Substitutions in a nanobody against a bacterial response regulatory domain-containing protein

Target sequence: MTHARSARAVPDPRLTILVLEDEPEVREALEADLAPFADIARVEPAEDVPDAHAVLDEVAADGDVLALVLADHRLPGRSGTDFLVELMASGRHPHVRTVLVTGQADHADTIRAVNEGGLDYYVAKPWNPDDLRALVRRQLTEYVLWSGADPVPHLRVLETERALEAVRGRSEL

Starting nanobody sequence: QLQLVESGGGLVQAGGSMRLSCAASRNIIDYTMGWHRQAPGKQRELVAKIKNSFPVYADSVKGRFTISRDNTKNTVYLQMNSLKVEDTAVYYCAASHIKTGDFYWGQGTQVTVSS

Computed backbone of the complex, before any changes:
Amino acid sequence: MTHARSARAVPDPRLTILVLEDEPEVREALEADLAPFADIARVEPAEDVPDAHAVLDEVAADGDVLALVLADHRLPGRSGTDFLVELMASGRHPHVRTVLVTGQADHADTIRAVNEGGLDYYVAKPWNPDDLRALVRRQLTEYVLWSGADPVPHLRVLETERALEAVRGRSEL
Amino acid sequence: QLQLVESGGGLVQAGGSMRLSCAASRNIIDYTMGWHRQAPGKQRELVAKIKNSFPVYADSVKGRFTISRDNTKNTVYLQMNSLKVEDTAVYYCAASHIKTGDFYWGQGTQVTVSS
């Protein structure tokens, strides 16, 4: 009986995907297409920046980590680009992957922000669900590689071969 | 395949400064470049990274360390000021291709900060 209590290990932190989108139908479509990740990762919707901060507070309180933000470029009161840049610059989430979700009208500015700026990638609306999931898997893998987190608990949501190869390249300890 | 070679590590007194360099085997313009460190018994952690001219720093080094890059020399630098004993670690250069996500490590350089 006594040894059964020592098996109460602290759970590994979950990787969190924040979906920041003010339009309900788009937010629900993103959640639906990301449902395959939800068994292992935490998929959290937010409708605006204050809601995003409340979600991030809950994630931290639960002992989980923010790995990826999918943010619409156009949000009430401020641009998604500005939010993602400020999030990265804060230093509280130095490994976070930042992805803009963008419409056709913003395409050139979005490409410039990603290719020449500090943002990691973009998703054009409308998206192909398989392409979205491949992108998310790559971004979560980048998070794990740059953060130095153990990839093993997360392998089913990562690009498994890349994650394991990178671990073999690290020092032991 | 991208090869990364770190240099500039060594022994330094607390409060001192040191500059690390990472030479890449080819053009780095399409890469996010960065530095990680690993202290004995700890996991490897991000120190700083830079995509184009946009740097990101870990909280523990913000204001003390500066990352920069020189694309014409295929080199990324880490200027470390106001060094502390807890900065002692092996420092690794890292690179990730912006489009493909291919990830590369250097072999590491030891930085030791003595009190």

The site on this response regulatory domain-containing protein includes R138, E142, L145, W146 and R162 in helices, R97 in a strand, and H95 and D120 in loops. The starting binder gathers framework and complementarity-determining region (CDR) residues around target W146. Numbering is sequential along each chain and follows no antibody scheme.

All structures and outcomes here are computed, so experiments might show something different. Each round alters the parent sequence, meaning the best design so far.

1. Problem: What follows from M to V at position 33 in CDR1, together with K to Y at position 49 in CDR2? Solution: Computed binding goes up, and both enter the parent sequence. Binder K49 lies near the similarly positive target R97. Y49 removes that pairing, keeps the packing against target W146, and both touches and hydrogen-bonds to target H95. The binder shifts, giving up some contacts while its K51 gains a salt bridge to target D120 and a hydrogen bond to the backbone of target V96. Position 33 only grazes W146 either way, so tyrosine is the likelier contributor, though it is not tested alone.

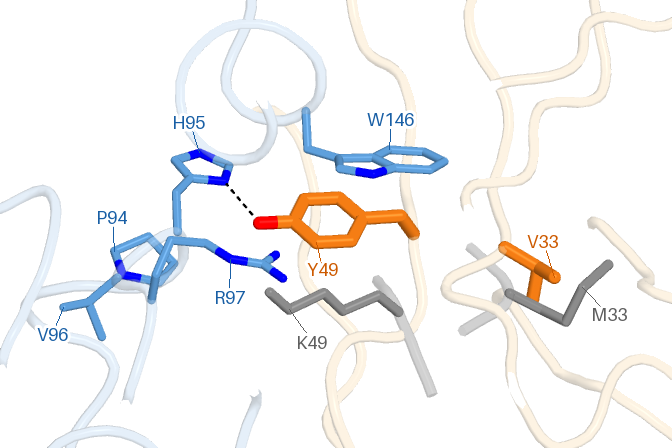
K to Y at position 49 and M to V at position 33, with old side chains gray, new ones orange, and target H95, R97 and W146 blue. Only one of the repeated predictions is pictured each time, with dashes for its possible hydrogen bonds; a bond that most other predictions lack is treated as absent in the text.

2. Problem: How does the binder fare with V to F at position 33 and G to E at position 101 in CDR3? Solution: It is a far poorer predicted binder, and the pair is dropped. In the parent sequence, V33 brushes target W146, and G101 lies near target R138, E142 and R162. The variant cannot be placed reliably, so crowding by the ring or repulsion from E142 remains conjecture.

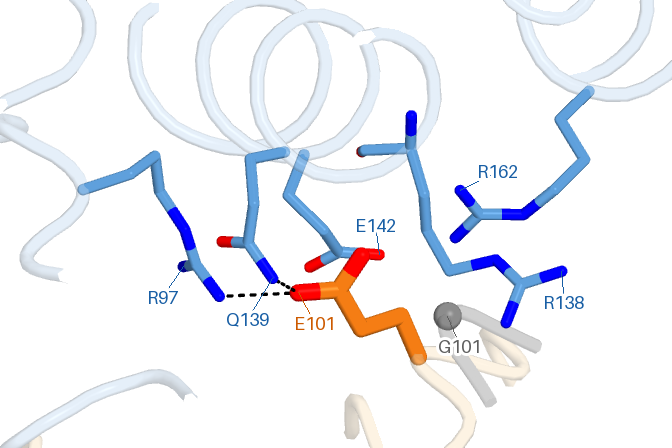
G to E at position 101, with target R138, E142 and R162.

3. Problem: What is the effect of A to I at position 94 and F to H at position 103, both in CDR3? Solution: The pair is predicted to be beneficial and is carried forward. Binder I94 meets target W146 as alanine does, but offers more hydrophobic surface. Binder H103 keeps phenylalanine's contact with target L145 and trades W146 for packing against R162 and a hydrogen bond to E142. Either fuller packing or a polar ring among charged neighbours could explain the gain.

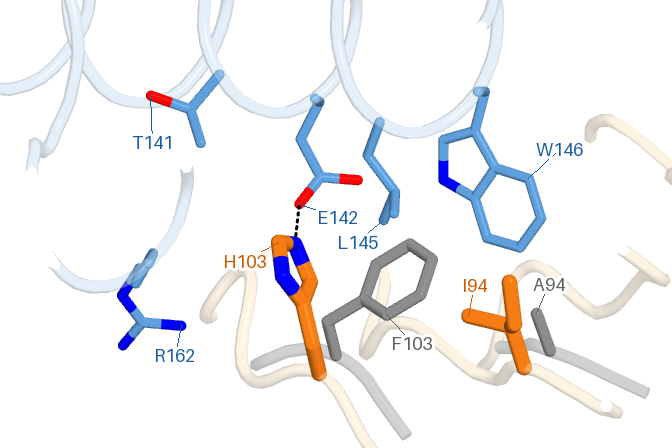
F to H at position 103 and A to I at position 94, with target E142, L145, W146 and R162.

4. Problem: What happens with I to M at position 94 and S to Y at position 96 in CDR3? Solution: Computed binding goes down sharply, and neither is kept. Binder I94 and S96 both rest against target W146, and S96 hydrogen-bonds to target E142. Tyrosine may be too large for that space, but there is no dependable model of the complex to show it.

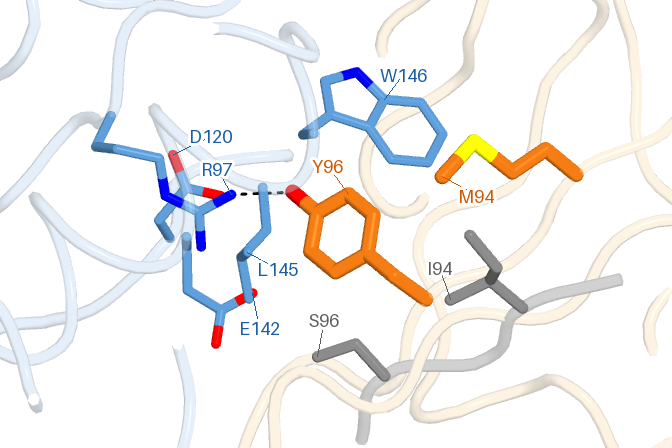
S to Y at position 96 and I to M at position 94, with target E142 and W146.

5. Problem: How do Y to K at position 49 and K to N at position 51 in CDR2 affect the design? Solution: They are predicted to be strongly deleterious, so the parent sequence stands. The binder's placement becomes uncertain. It plausibly suffers from losing both the ring that meets target H95 and W146 and the charge that pairs with target D120.

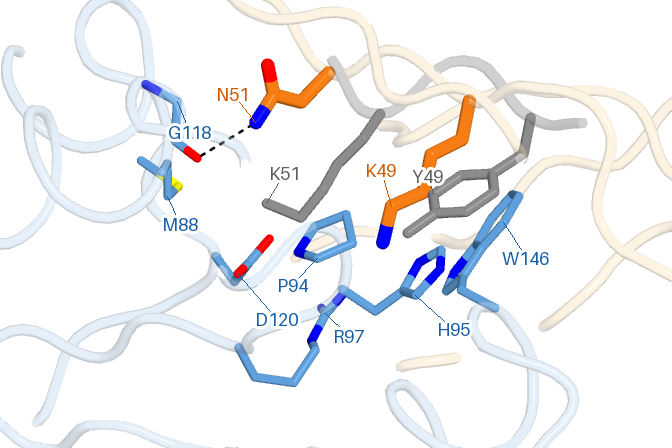
K to N at position 51 and Y to K at position 49, with target H95, R97, D120 and W146.

6. Problem: What does I to K at position 98 in CDR3 do? Solution: It gives a better predicted binder, which becomes the parent sequence. Neither side chain touches the target consistently, so the contacts do not explain the gain.

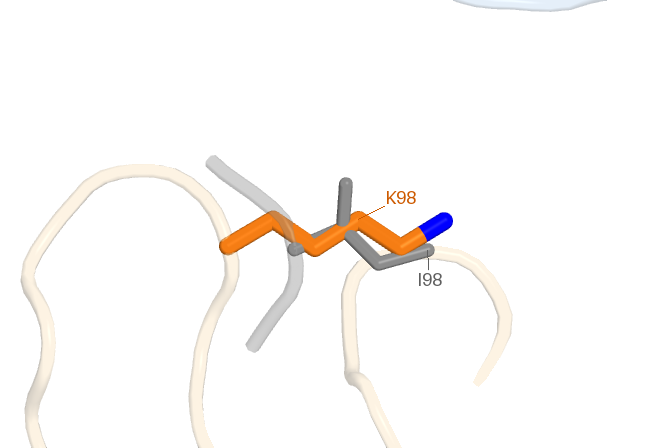
I to K at position 98, with no target residue near enough to draw.

7. Problem: What comes of G to A at position 101? Solution: Computed binding goes down, and glycine stays. Alanine preserves the backbone hydrogen bond to target R162 and adds packing against target R138 and E142. However, binder T100 loses its backbone bond to R138, and binder H103 leaves R162. The added methyl group may nudge the loop at its neighbours' expense.

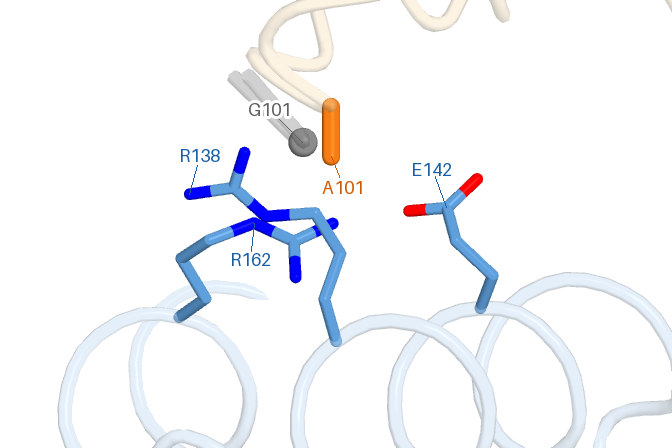
G to A at position 101, with target R138, E142 and R162.

8. Problem: How does T to R at position 32 in CDR1 turn out? Solution: The variant is a much poorer predicted binder and is set aside. Like threonine, arginine touches target W146, and it adds a salt bridge to target D120. It also brings positive charge near target R97, while binder Y49 loses its packing against target H95. These costs appear to outweigh the new bridge.

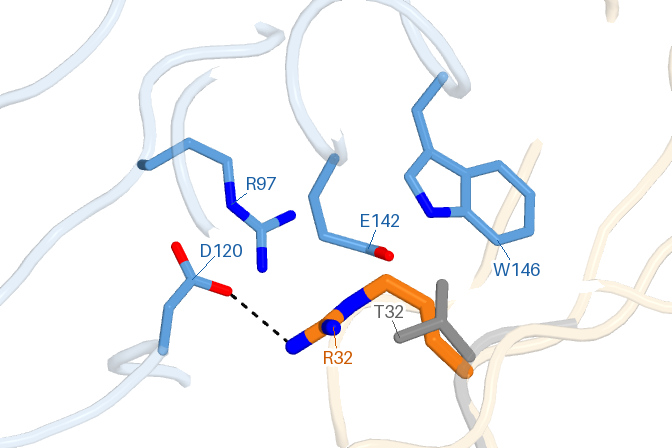
T to R at position 32, with target R97, D120 and W146.

9. Problem: What results from S to D at position 96 and T to R at position 100 in CDR3? Solution: The pair is predicted to be highly deleterious and is discarded. Binder D96 forms a salt bridge with target R162, but replaces serine's hydrogen bond to target E142 with two negative charges side by side. Binder R100 lacks threonine's backbone bonds to target R138 and R162, and binder D102 loses its own bridge to R162. Both substitutions may contribute.

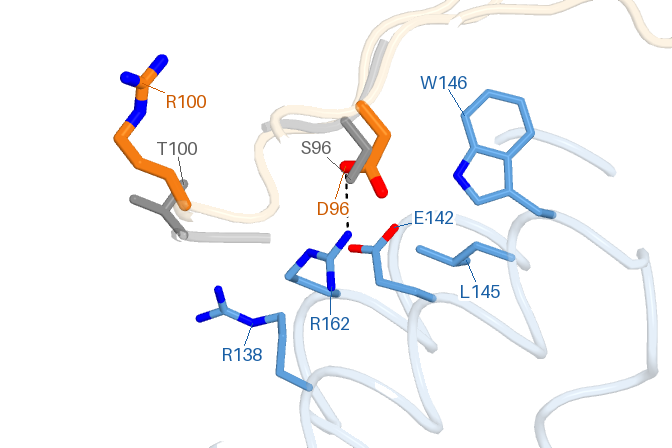
S to D at position 96 and T to R at position 100, with target R138, E142 and R162.

10. Problem: What is the outcome of K to Y at position 51? Solution: Computed binding goes down steeply, so lysine remains. Binder K51 pairs with target D120 and hydrogen-bonds to the backbone of target V96. A bulky, uncharged tyrosine cannot supply that salt bridge, which may be why the variant finds no well-defined position on the target.

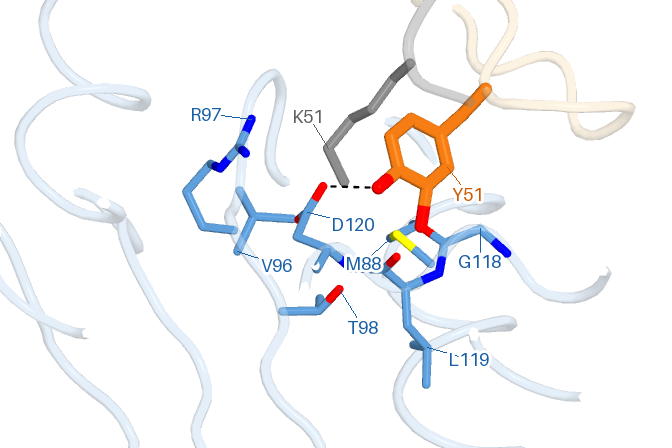
K to Y at position 51, with target V96, R97 and D120.

11. Problem: How does the design respond to V to M at position 33 and H to F at position 103? Solution: Restoring these starting residues is predicted to be deleterious, and the parent sequence is unchanged. Binder position 33 still only skims target W146. At position 103, contact with target A166 persists, but L145 replaces R162 as a partner, and binder T100 loses its backbone bond to R162. A looser hold on that arginine is a plausible cause.

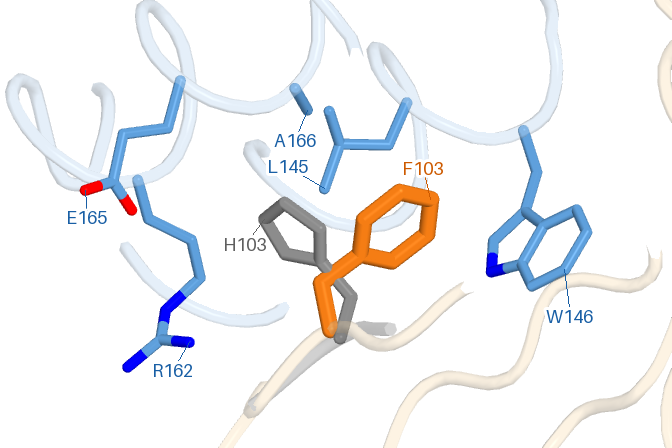
H to F at position 103, with target L145, R162 and A166.

12. Problem: What does S to D at position 96 do by itself? Solution: It yields a poorer predicted binder and is not kept. Aspartate again sits beside target E142 without serine's hydrogen bond, and binder T100 and D102 lose their links to target R162. Repulsion between the acids probably disturbs the loop. The larger fall in round 9 suggests an extra cost there from binder R100.

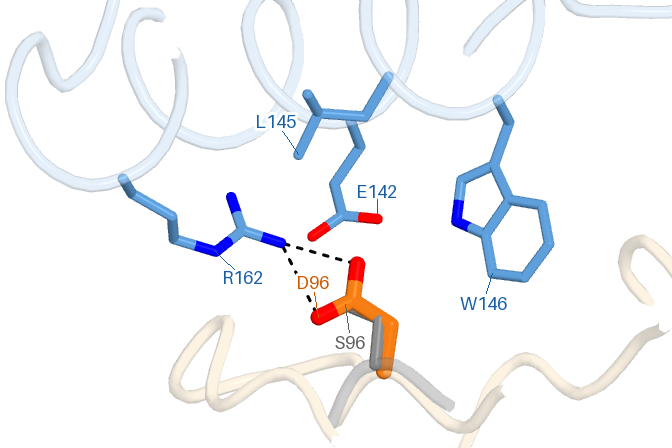
S to D at position 96, with target E142, W146 and R162.

13. Problem: What follows from G to P at position 34 in CDR1 and Y to L at position 49? Solution: Computed binding goes far down, and both are rejected. Binder G34 hardly meets target W146, whereas Y49 lies against it and hydrogen-bonds to target H95. Leucine cannot make that bond, and proline may distort the backbone, but no trustworthy bound arrangement emerges to separate these ideas.

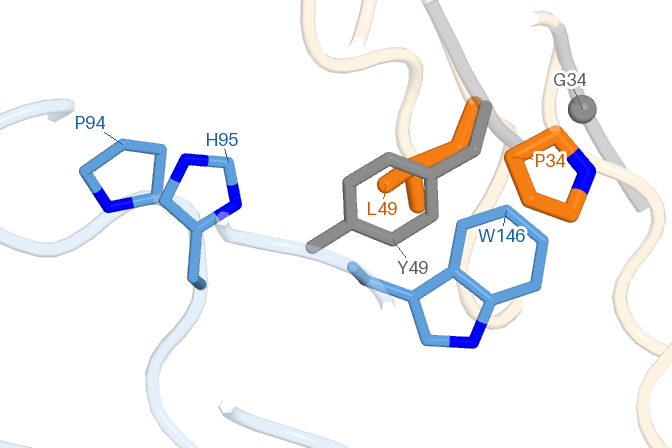
Y to L at position 49 and G to P at position 34, overlaid on the parent sequence's pose, with target P94, H95 and W146.

14. Problem: What happens with V to F at position 56 in CDR2 and G to Q at position 101? Solution: The pair is predicted to be about neutral and is not adopted. Binder F56 packs against target P94 and H95, which valine only brushes. Binder Q101 keeps the backbone bond to target R162, touches R138 and E142, and hydrogen-bonds to Q139. As the binder shifts, its R44 gains hydrogen bonds while its K51, K99 and T100 lose some, so gains and losses seem to cancel.

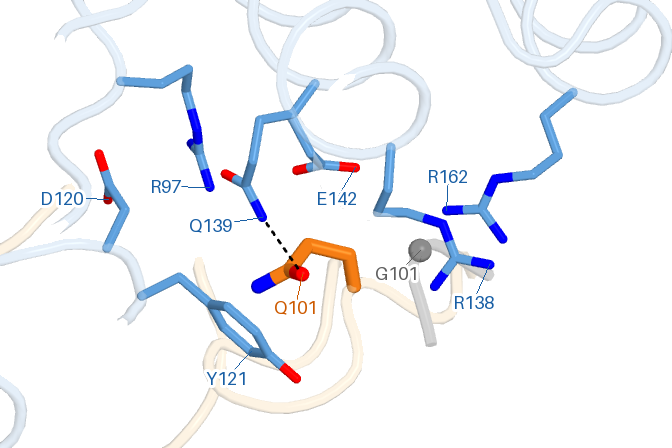
G to Q at position 101, with target R138, Q139, E142 and R162.

15. Problem: How do T to P at position 32 and H to F at position 103 fare? Solution: The result is a far poorer predicted binder, and neither is retained. Binder P32 still meets target W146, while F103 keeps target R162 and exchanges A166 for L145. These modest changes hardly explain the fall. Round 11 also has F103 and suffers less, hinting that proline strains CDR1.

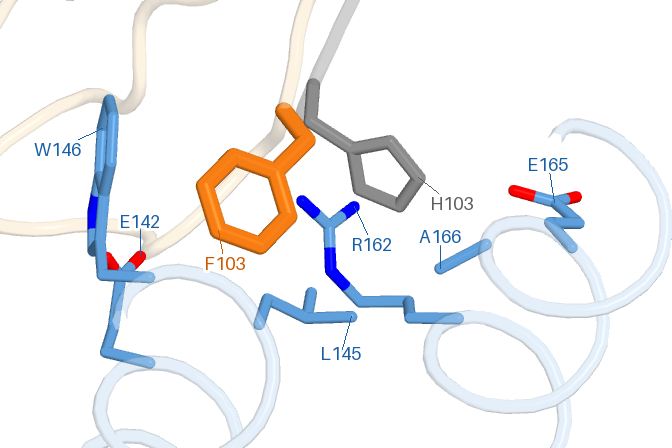
H to F at position 103, with target L145, R162 and A166.

16. Problem: What is the effect of V to Y at position 33 and I to K at position 94? Solution: Computed binding goes down, and the parent sequence stays. As before, binder position 33 grazes target W146 and position 94 packs against it. Binder H36 and L46 gain contact with W146, but binder H103 leaves target R162. Lysine's charge may be unwelcome in this hydrophobic spot, though tyrosine could share the blame.

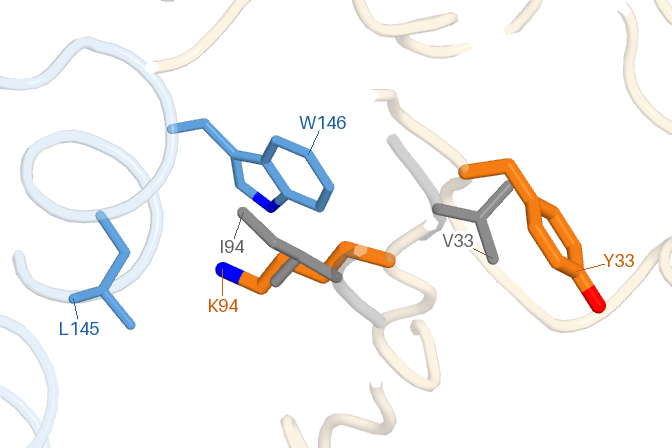
I to K at position 94 and V to Y at position 33, with target L145 and W146.

17. Problem: What comes of T to D at position 100? Solution: It is predicted to be roughly neutral, and threonine is retained. Both residues hydrogen-bond to target R138 and R162 through their backbone, which probably explains the tolerance. Round 9 cautions against extending that freedom to a long, positive side chain.

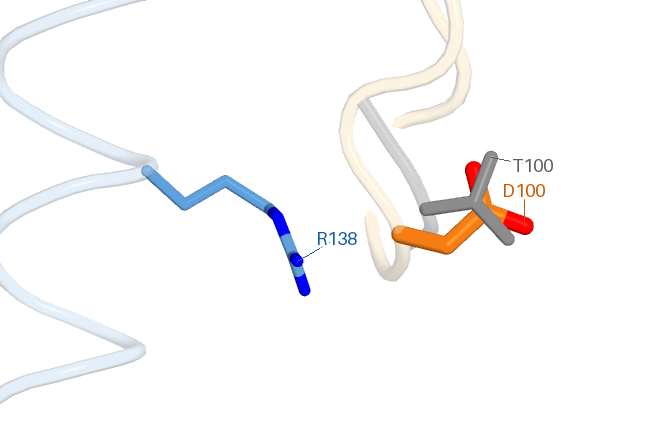
T to D at position 100, with target R138.

The best design is the parent sequence reached in round 6, carrying V33, Y49, I94, K98 and H103. It is a far better predicted binder than the start, and its interface is modelled with moderate confidence.

Final sequence: QLQLVESGGGLVQAGGSMRLSCAASRNIIDYTVGWHRQAPGKQRELVAYIKNSFPVYADSVKGRFTISRDNTKNTVYLQMNSLKVEDTAVYYCIASHKKTGDHYWGQGTQVTVSS

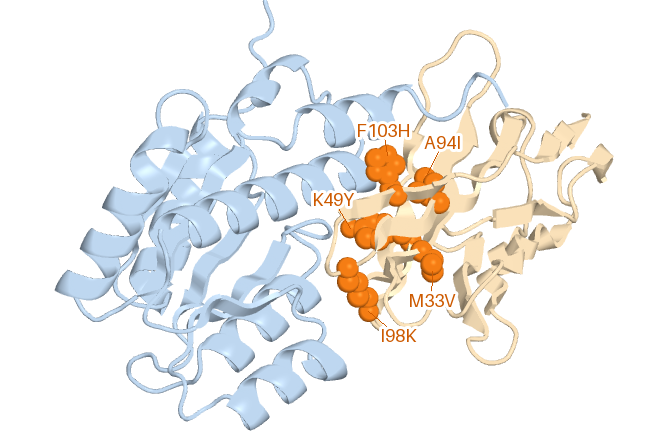
The final complex, with the target pale blue, the binder pale orange, and side chains that differ from the start as orange spheres.

For this target, the predictions favor surrounding W146 with uncharged binder side chains: threonine at 32, a branched hydrophobic residue at 94, a tyrosine at 49 that also bonds to target H95, and a small hydroxyl-bearing residue at 96 that bonds to target E142. They favor lysine at 51 opposite target D120. In CDR3, they favor a backbone at positions 99 to 101 that reaches target R138 and R162, supported by binder D102 and H103 at R162, along with lysine at 98 for reasons the contacts leave open.

They disfavor positive charge close to target R97, an acid at binder position 96, and substitutions that add contacts while breaking the CDR3 backbone bonds. Proline in CDR1 and a large ring at position 96 also look unfavorable, although that evidence comes only from paired substitutions.